The surface covered by this binder runs across several helices and loops of the probable RNA polymerase sigma factor RfaY from Pirellulaceae, mixing hydrophobic patches with acidic and basic side chains. The binder is a 64-residue miniprotein with three helices. All structures and binding effects here are model predictions, and experiments might show something different.

Target: MNTNTPTAVLAAQWVRAQPAVAAFITSMIPDFHDAEEILQQTAVTATEKFAEYDSERPFIAWAIGLARIEALRFRQSRGRDRHVFDSEMLDLMAEAVEQEHKQAAEVRTALKTCLQKTSGRVRQVHELHYGKGMTPRAIAQHLATTENSIFVALHRARNVLRQCIGQQLSRNEA

Starting binder: QKDDERWEARFRDLLAVLALKRALKETKDPENRKLLEKYLEQIQEKIAKFLGPRVQFLIEIFEV

Here is the predicted structure of the unmutated complex.
Amino acid sequence: MNTNTPTAVLAAQWVRAQPAVAAFITSMIPDFHDAEEILQQTAVTATEKFAEYDSERPFIAWAIGLARIEALRFRQSRGRDRHVFDSEMLDLMAEAVEQEHKQAAEVRTALKTCLQKTSGRVRQVHELHYGKGMTPRAIAQHLATTENSIFVALHRARNVLRQCIGQQLSRNEA
Amino acid sequence: QKDDERWEARFRDLLAVLALKRALKETKDPENRKLLEKYLEQIQEKIAKFLGPRVQFLIEIFEV
Repeated sequence: MNTNTPTAVLAAQWVRAQPAVAAFITSMIPDFHDAEEILQQTAVTATEKFAEYDSERPFIAWAIGLARIEALRFRQSRGRDRHVFDSEMLDLMAEAVEQEHKQAAEVRTALKTCLQKTSGRVRQVHELHYGKGMTPRAIAQHLATTENSIFVALHRARNVLRQCIGQQLSRNEA
Repeated sequence: QKDDERWEARFRDLLAVLALKRALKETKDPENRKLLEKYLEQIQEKIAKFLGPRVQFLIEIFEV
């Protein structure tokens, strides 16, 4: 695995950080198109300034800092009301997003582990419904079974996964 | 591909909701609380309009 080039390092770090950066922007600017524009500009700025990134600082915190600046510039360039969030609130939001992103990552890891432990029809139906977006009716046709059978399987899948994820999160805290 | 984009957008929205709720618990400034509540409502309305199997599952798992 070659991660020595600045471009490769940035790309790996950005993929991991982008959901948090996007959530931070969205919490300040709920308009989807404006948020996407700011996210894209933040990525450009991150590329331009990566040489200045202090590796002792968490990359997500650095990237959110860039997004903060880009969001404020965006609002100023559009002549919009500048009393949306003050500096204290921006710090609070950055920390809140970092914490929720960390917790969400733990849940996603637990889910991946729990899905690997799930087998048979429960796993198959879960993957068709949640992974591929198939309706219960379409799944029933695909598996040559009844729609009610699929509802039962989905209910069981949710309960099994919820229990497994809860156990995984408790174990990880220990 | 288009499903992936919608998924990422919805996950982003869910993270924003969780972050706004956390910030609401910690803020002491009434003007900031009012703004947080306004944005939280806006994002929750957006999520409600675009509920799909993946988003509904995530809501259940994250207890949003």

Each variant is compared with the parent sequence, the best design up to that point. Mutations are always in the binder, while residues with three-letter names belong to the target unless marked as the binder's.

## Variant 1

What does L18K, in the first helix, do? It is expected to make little difference, and the parent stays. Leucine rests against Glu100, and lysine keeps that contact while adding a salt bridge. An exposed ion pair may gain little over leaving both charges in water.

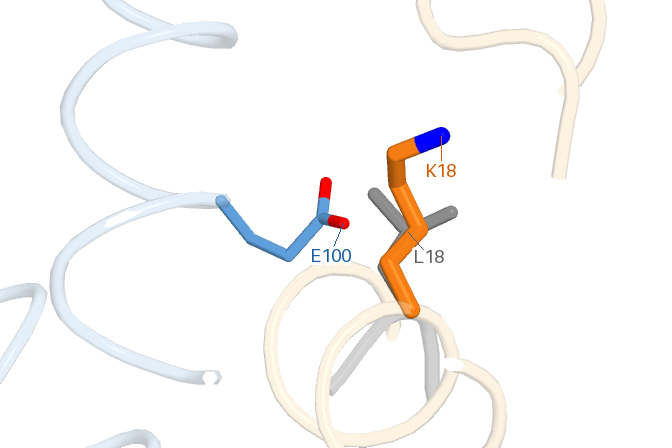
L18K beside Glu100, with the old side chain gray, the new one orange and target residues blue. Here and below, any dashes link polar atoms that lie close in one sampled model; the text follows the consensus of the predictions, so the two can differ.

## Variant 2

How does R22L/E60N/F62Y, spanning the first and third helices, fare? It is expected to hurt badly. In the parent, the binder's Arg22 pairs with Glu100, its Glu60 pairs with Arg158 and Arg162, and its Phe62 lies against Ala104 and Val107. Removing those charges and bringing a hydroxyl to a nonpolar patch could each cost something, but the variant cannot be placed reliably on the target.

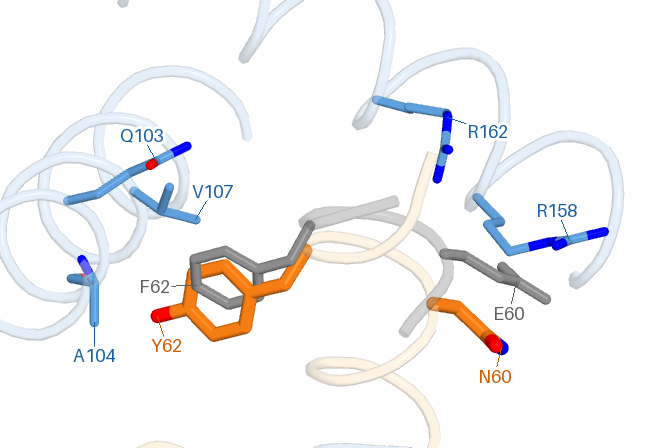
F62Y and E60N with Gln103, Ala104, Val107, Arg158 and Arg162.

## Variant 3

What follows from L18Y/N32T/L36I, in the first two helices? The set is expected to hurt. Tyrosine adds contact with Ala96 and a hydrogen bond to Glu100. However, threonine loses asparagine's hydrogen bond to Asp86, and isoleucine only grazes Met89, where leucine meets both Met89 and Met93. These second-helix losses may outweigh the gain.

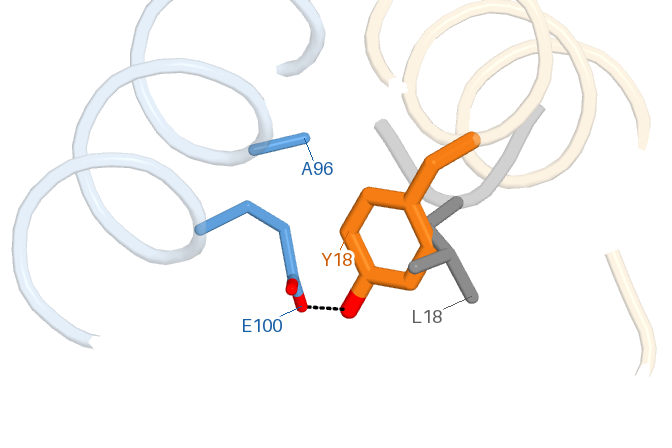
L18Y with Ala96 and Glu100.

## Variant 4

What about F11L/R22Y/E60Q, in the first and third helices? A large loss is expected. The mutations remove a ring that touches Pro19, Ala104 and Arg108, along with the charges that pair with Glu100, Arg158 and Arg162. With no dependable model of the complex, their shares cannot be separated.

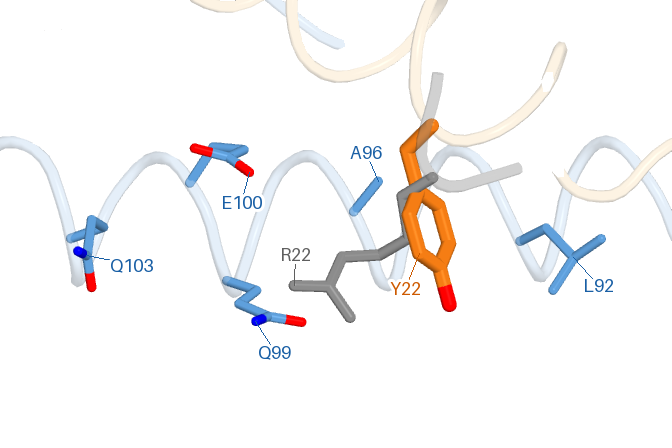
R22Y with Leu92, Ala96, Gln99, Glu100 and Gln103.

## Variant 5

How do the first two helices respond to L18G/L20W/L36I? This is expected to hurt severely, and the binder's placement becomes uncertain. The parent's leucines at 20 and 36 both meet Met93. Tryptophan may crowd that spot, while glycine at 18 may loosen the helix.

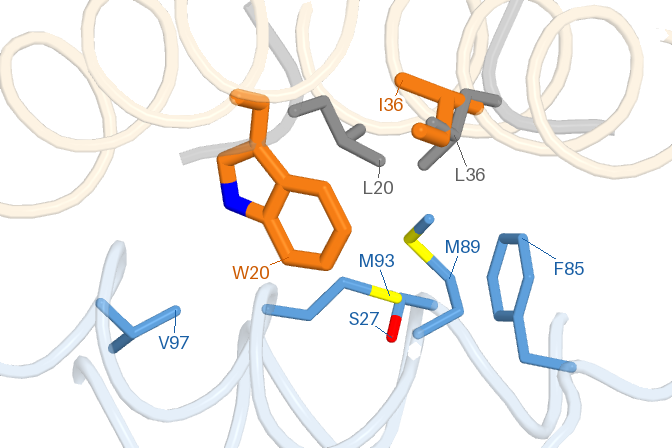
L20W and L36I with Ser27, Phe85, Met89, Met93 and Val97.

## Variant 6

What happens with D13L alone, in the first helix? It is expected to hurt greatly. Aspartate only brushes Thr26, whereas leucine reaches Phe32. Farther away, the binder's Glu60 loses Arg162 and its Arg54 loses a hydrogen bond to the Gly131 backbone. The binder may be shifting, though the local contacts do not explain so large a penalty.

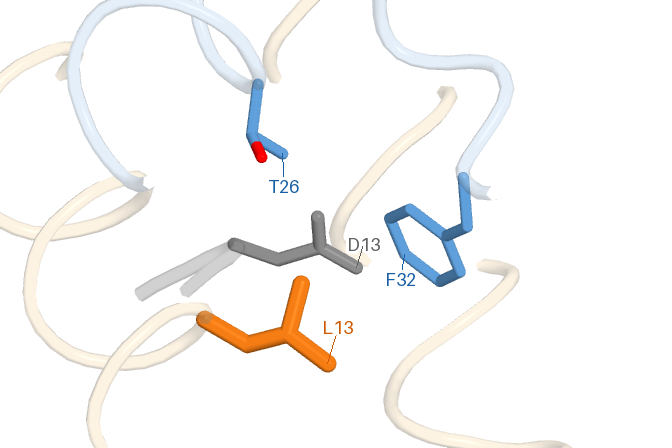
D13L with Thr26 and Phe32.

## Variant 7

What is the effect of R22Q/A23V/L36W, in the first two helices? Together they are expected to hurt. Valine fits more closely against Leu92 and Met93, and tryptophan adds Phe85. Glutamine keeps Ala96 but gives up Gln99 and the Glu100 salt bridge, a loss that the added hydrophobic contact may not repay.

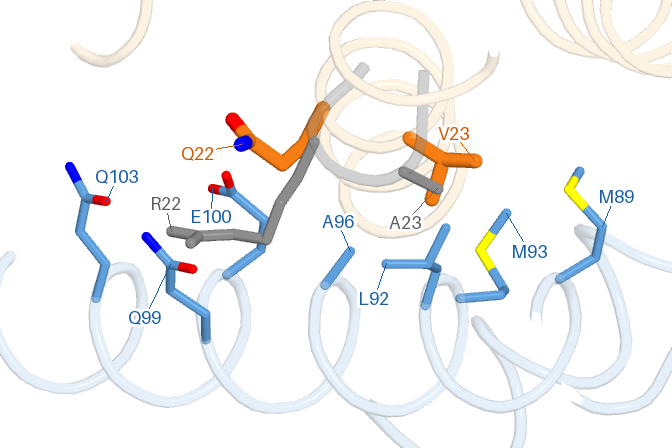
R22Q and A23V with Met89, Leu92, Met93, Ala96, Gln99, Glu100 and Gln103.

## Variant 8

What does R22H, in the first helix, do by itself? The expected harm is large. Histidine still touches Ala96 but loses Gln99 and Glu100. It is shorter than arginine and mostly neutral, which suggests that reach and positive charge matter here.

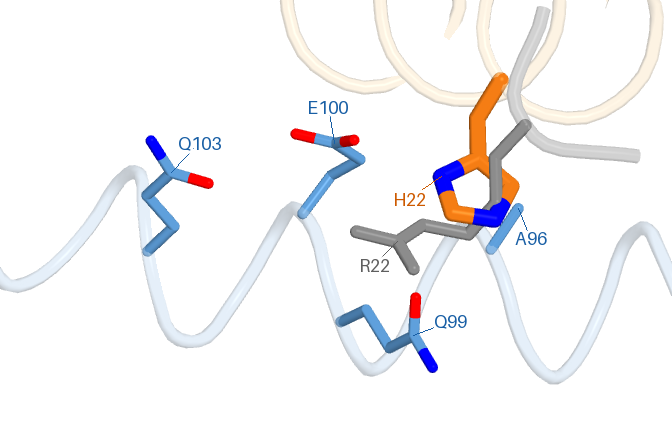
R22H with Ala96, Gln99, Glu100 and Gln103.

## Variant 9

How does the first helix take F11L/D13E/L15I? The combination is expected to hurt. Leucine at 11 retains only Ala104, and glutamate at 13 meets Phe32. Isoleucine at 15 gains Val97 and Ala104 but, like position 11, lets go of Pro19. Uncovering that proline is one possible cost.

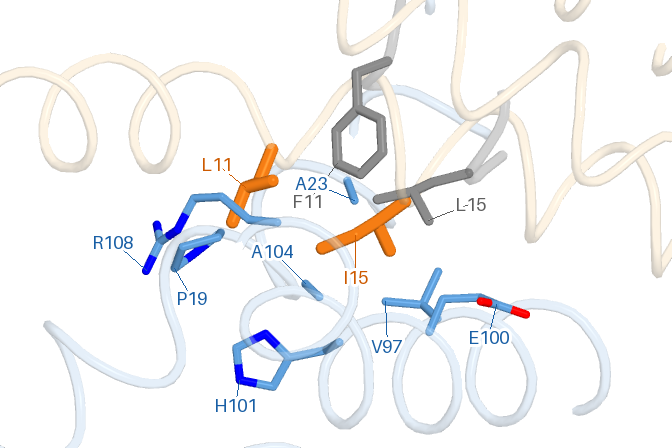
L15I and F11L with Pro19, Ala23, Val97, Glu100, His101, Ala104 and Arg108.

## Variant 10

Where does L18V/P53A/F62Y, in the first and third helices, lead? It is expected to hurt heavily, and no trustworthy bound arrangement emerges. In the parent, the binder's Pro53 rests against His129 and Tyr130, which alanine may cover less well. F62Y again accompanies a large loss, but is not tested alone.

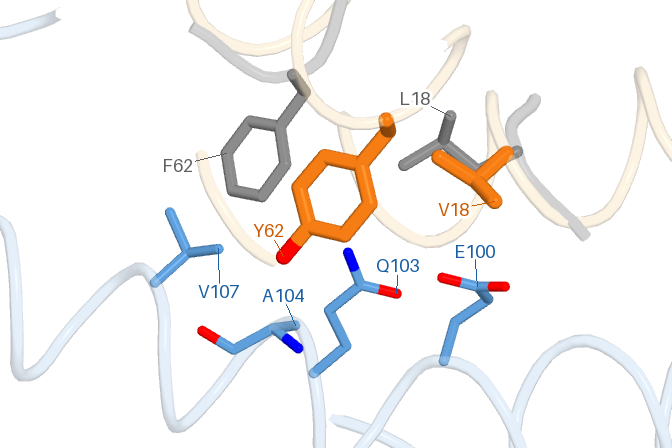
F62Y and L18V with Glu100, Gln103, Ala104 and Val107.

## Variant 11

What comes of R12Y, in the first helix? It is expected to hurt a great deal. Arginine lies along Ala22 and Phe32, hydrogen-bonds to Thr26 and forms a salt bridge with Glu36. Tyrosine trades all this for contact with Pro19, so the site appears to need a long, positive hydrogen-bond donor.

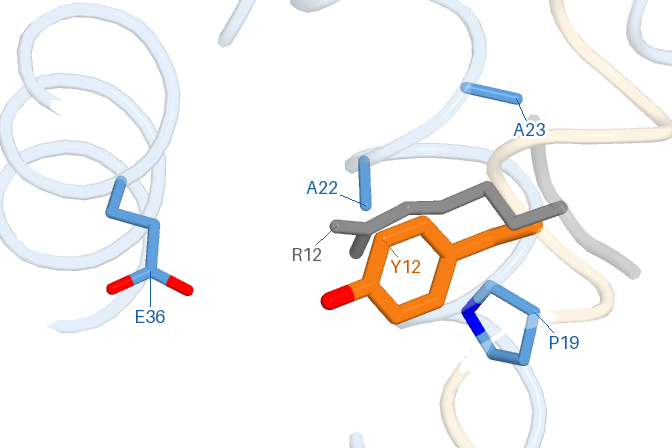
R12Y with Pro19, Ala22, Ala23 and Glu36, the old binder overlaid on the new pose.

## Variant 12

What does E60D change in the third helix? It is expected to hurt. Glutamate bridges Arg158 and Arg162, while aspartate only just reaches Arg162. The charge is unchanged, so the missing methylene is the likely cause.

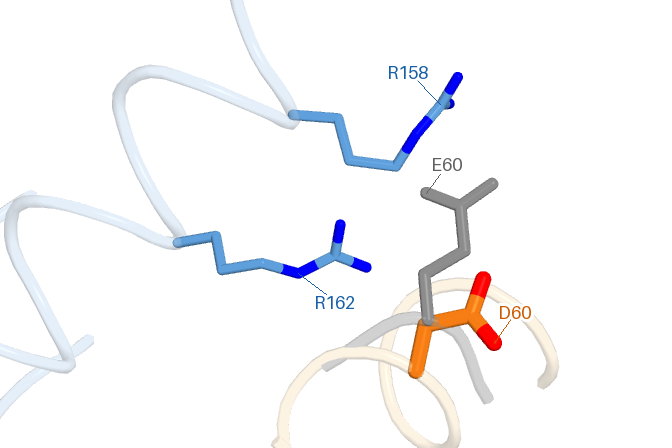
E60D with Arg158 and Arg162.

## Variant 13

How does E26V/L35A/P53M, spread over all three helices, compare? A steep loss is expected. Valine removes a like-charge pairing with Glu95 and touches Leu92, alanine swaps Val84 for His83, and methionine keeps His129 and Tyr130. Elsewhere, hydrogen bonds to the backbones of Pro30 and Gly131 disappear. The binder may sit differently, but the contacts identify no single cause.

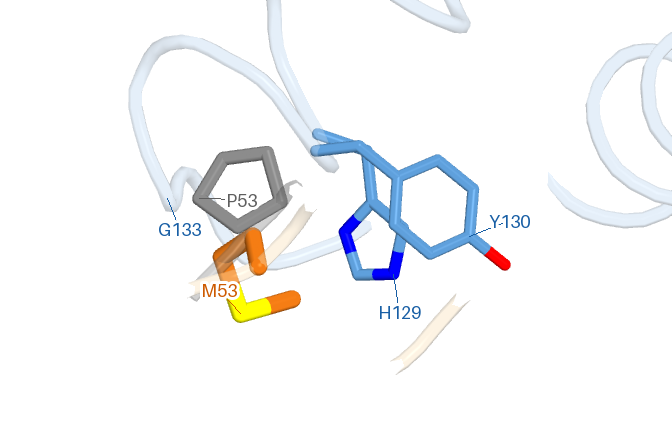
P53M with His129, Tyr130 and Gly133, the old binder overlaid on the new pose.

## Variant 14

What does F57L do in the third helix? This mutation is expected to hurt. Phenylalanine spans Leu111, Tyr130 and Leu161, while leucine keeps only Tyr130. The smaller side chain probably underfills this hydrophobic pocket.

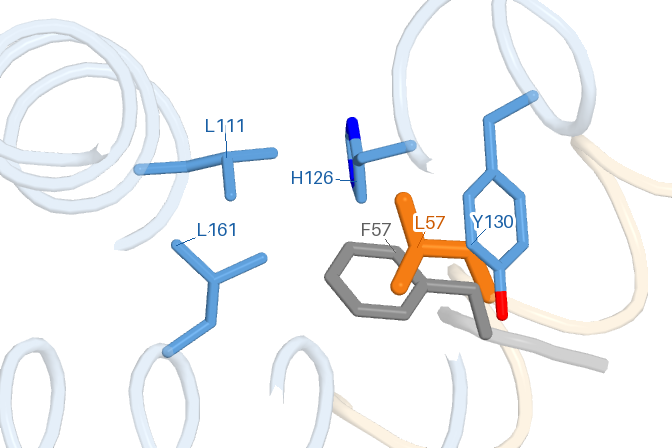
F57L with Leu111, His126, Tyr130 and Leu161.

## Variant 15

What is the result of F11D/R22L/I43W, in the first two helices? They are expected to hurt. Aspartate gains a salt bridge with Arg108 but loses Ala104, leucine cannot pair with Glu100, and tryptophan keeps Thr26 while leaving Pro30. The penalty is milder than for R22H alone, so the missing Glu100 bridge does not by itself set the size of a loss.

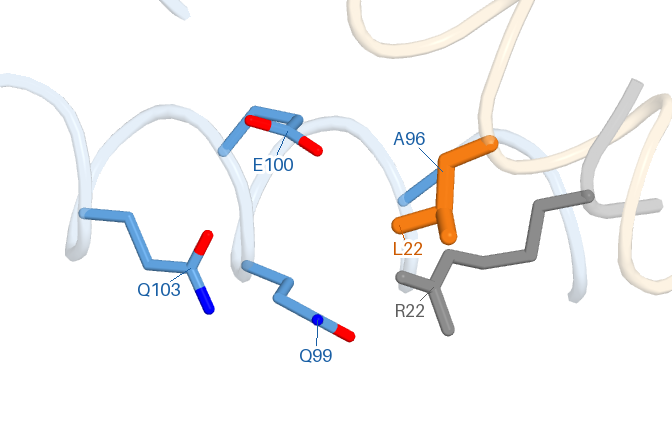
R22L with Ala96, Gln99, Glu100 and Gln103.

## Variant 16

What happens with Y39M, in the second helix? It is expected to help, and this variant becomes the parent sequence. Tyrosine contacts Pro30, Val84 and Phe85. Methionine keeps Phe85 and exchanges the others for Met28. A flexible, nonpolar chain may settle into this patch better than a rigid ring with a hydroxyl.

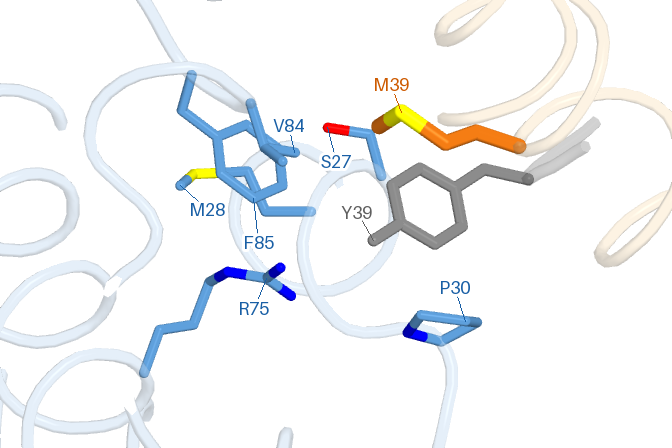
Y39M with Ser27, Met28, Pro30, Arg75, Val84 and Phe85.

## Variant 17

How does L35I/R54H/I61R, in the second and third helices, fare? It is expected to hurt sharply. Isoleucine trades Phe85 for Val84. Histidine gains Leu111 and hydrogen-bonds to His126 instead of the Tyr130 backbone. Arginine at 61 abandons Ile165, bringing charge to a nonpolar contact. The binder's Phe57 also loses His126 and Tyr130, suggesting a displaced third helix.

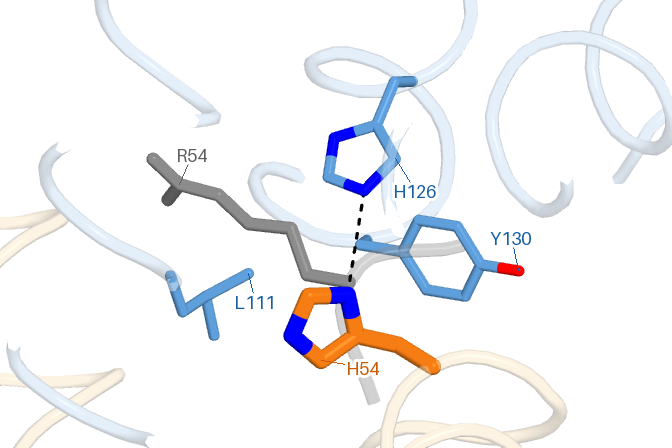
R54H with Leu111, His126 and Tyr130, the old binder overlaid on the new pose.

## Variant 18

What does D13L do now that the parent carries Y39M? Once more it is expected to hurt greatly. Leucine reaches Phe32, while the binder's Glu60 loses Arg162 and its Lys46 loses a hydrogen bond to the Pro30 backbone. The repeat strengthens the finding without settling its cause.

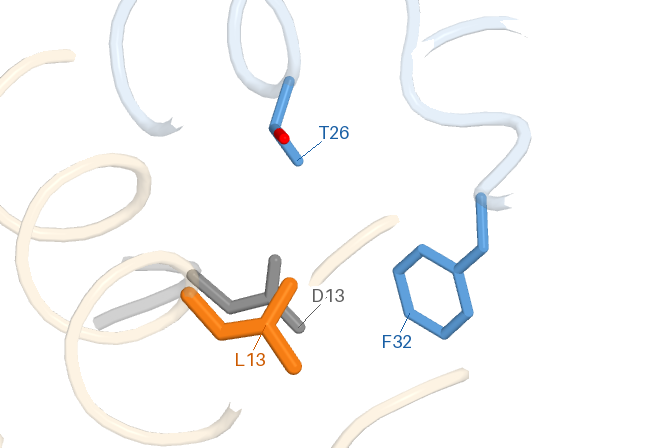
D13L with Thr26 and Phe32, the old binder overlaid on the new pose.

## Variant 19

What follows from F11M/L18K/E26Q, all in the first helix? The trio is expected to help, and it is kept. In this parent, phenylalanine at 11 only skims Pro19 and Ala104, and methionine is similarly loose beside Arg108. Lysine pairs with Glu100, while glutamine removes the negative charge near Glu95 and meets Leu92. Relieving that repulsion is a plausible benefit, but only L18K is tested alone, with no clear effect in the starting design.

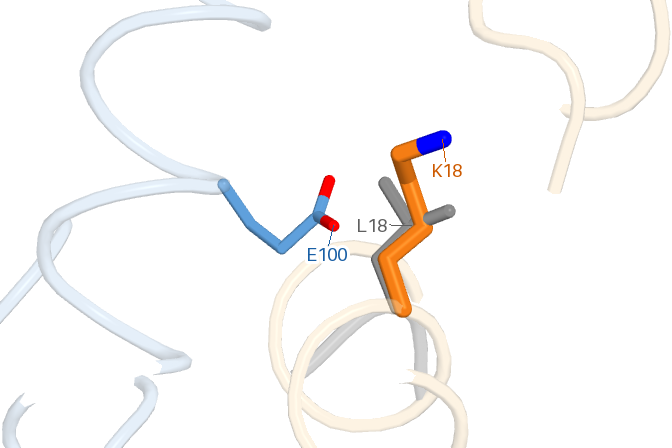
L18K beside Glu100.

## What the predictions favor

The best design overall carries F11M/L18K/E26Q/Y39M, and its complex is modelled with confidence.

Final binder: QKDDERWEARMRDLLAVKALKRALKQTKDPENRKLLEKMLEQIQEKIAKFLGPRVQFLIEIFEV

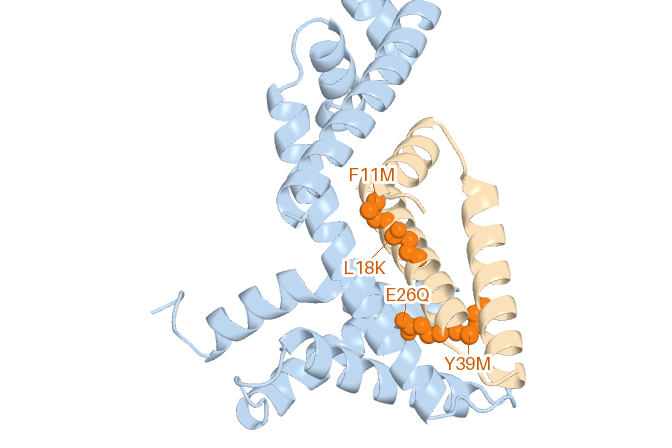
The final complex, with the target pale blue, the binder pale orange and side chains that differ from the start as orange spheres.

The predictions favor long, charged side chains at three binder positions: arginine at 12 for Thr26 and Glu36, arginine at 22 for Glu100, and glutamate at 60 for Arg158 and Arg162. They also favor phenylalanine at 57 against Tyr130 and Leu161, and methionine over tyrosine at 39 beside Phe85.

Evidence is weaker where mutations come only in groups. The best design keeps leucines at 15, 20, 35 and 36, asparagine at 32 for Asp86, isoleucine at 61 for Ile165 and phenylalanine at 62 for Ala104 and Val107. It accepts methionine at 11 and neutral glutamine at 26, and lysine at 18 appears optional.

The changes to avoid are shortening or neutralizing the side chains at 12, 22 and 60, shrinking the ring at 57, and putting leucine at 13. An added contact alone is a poor guide to predicted binding, since several variants gain one while losing others elsewhere.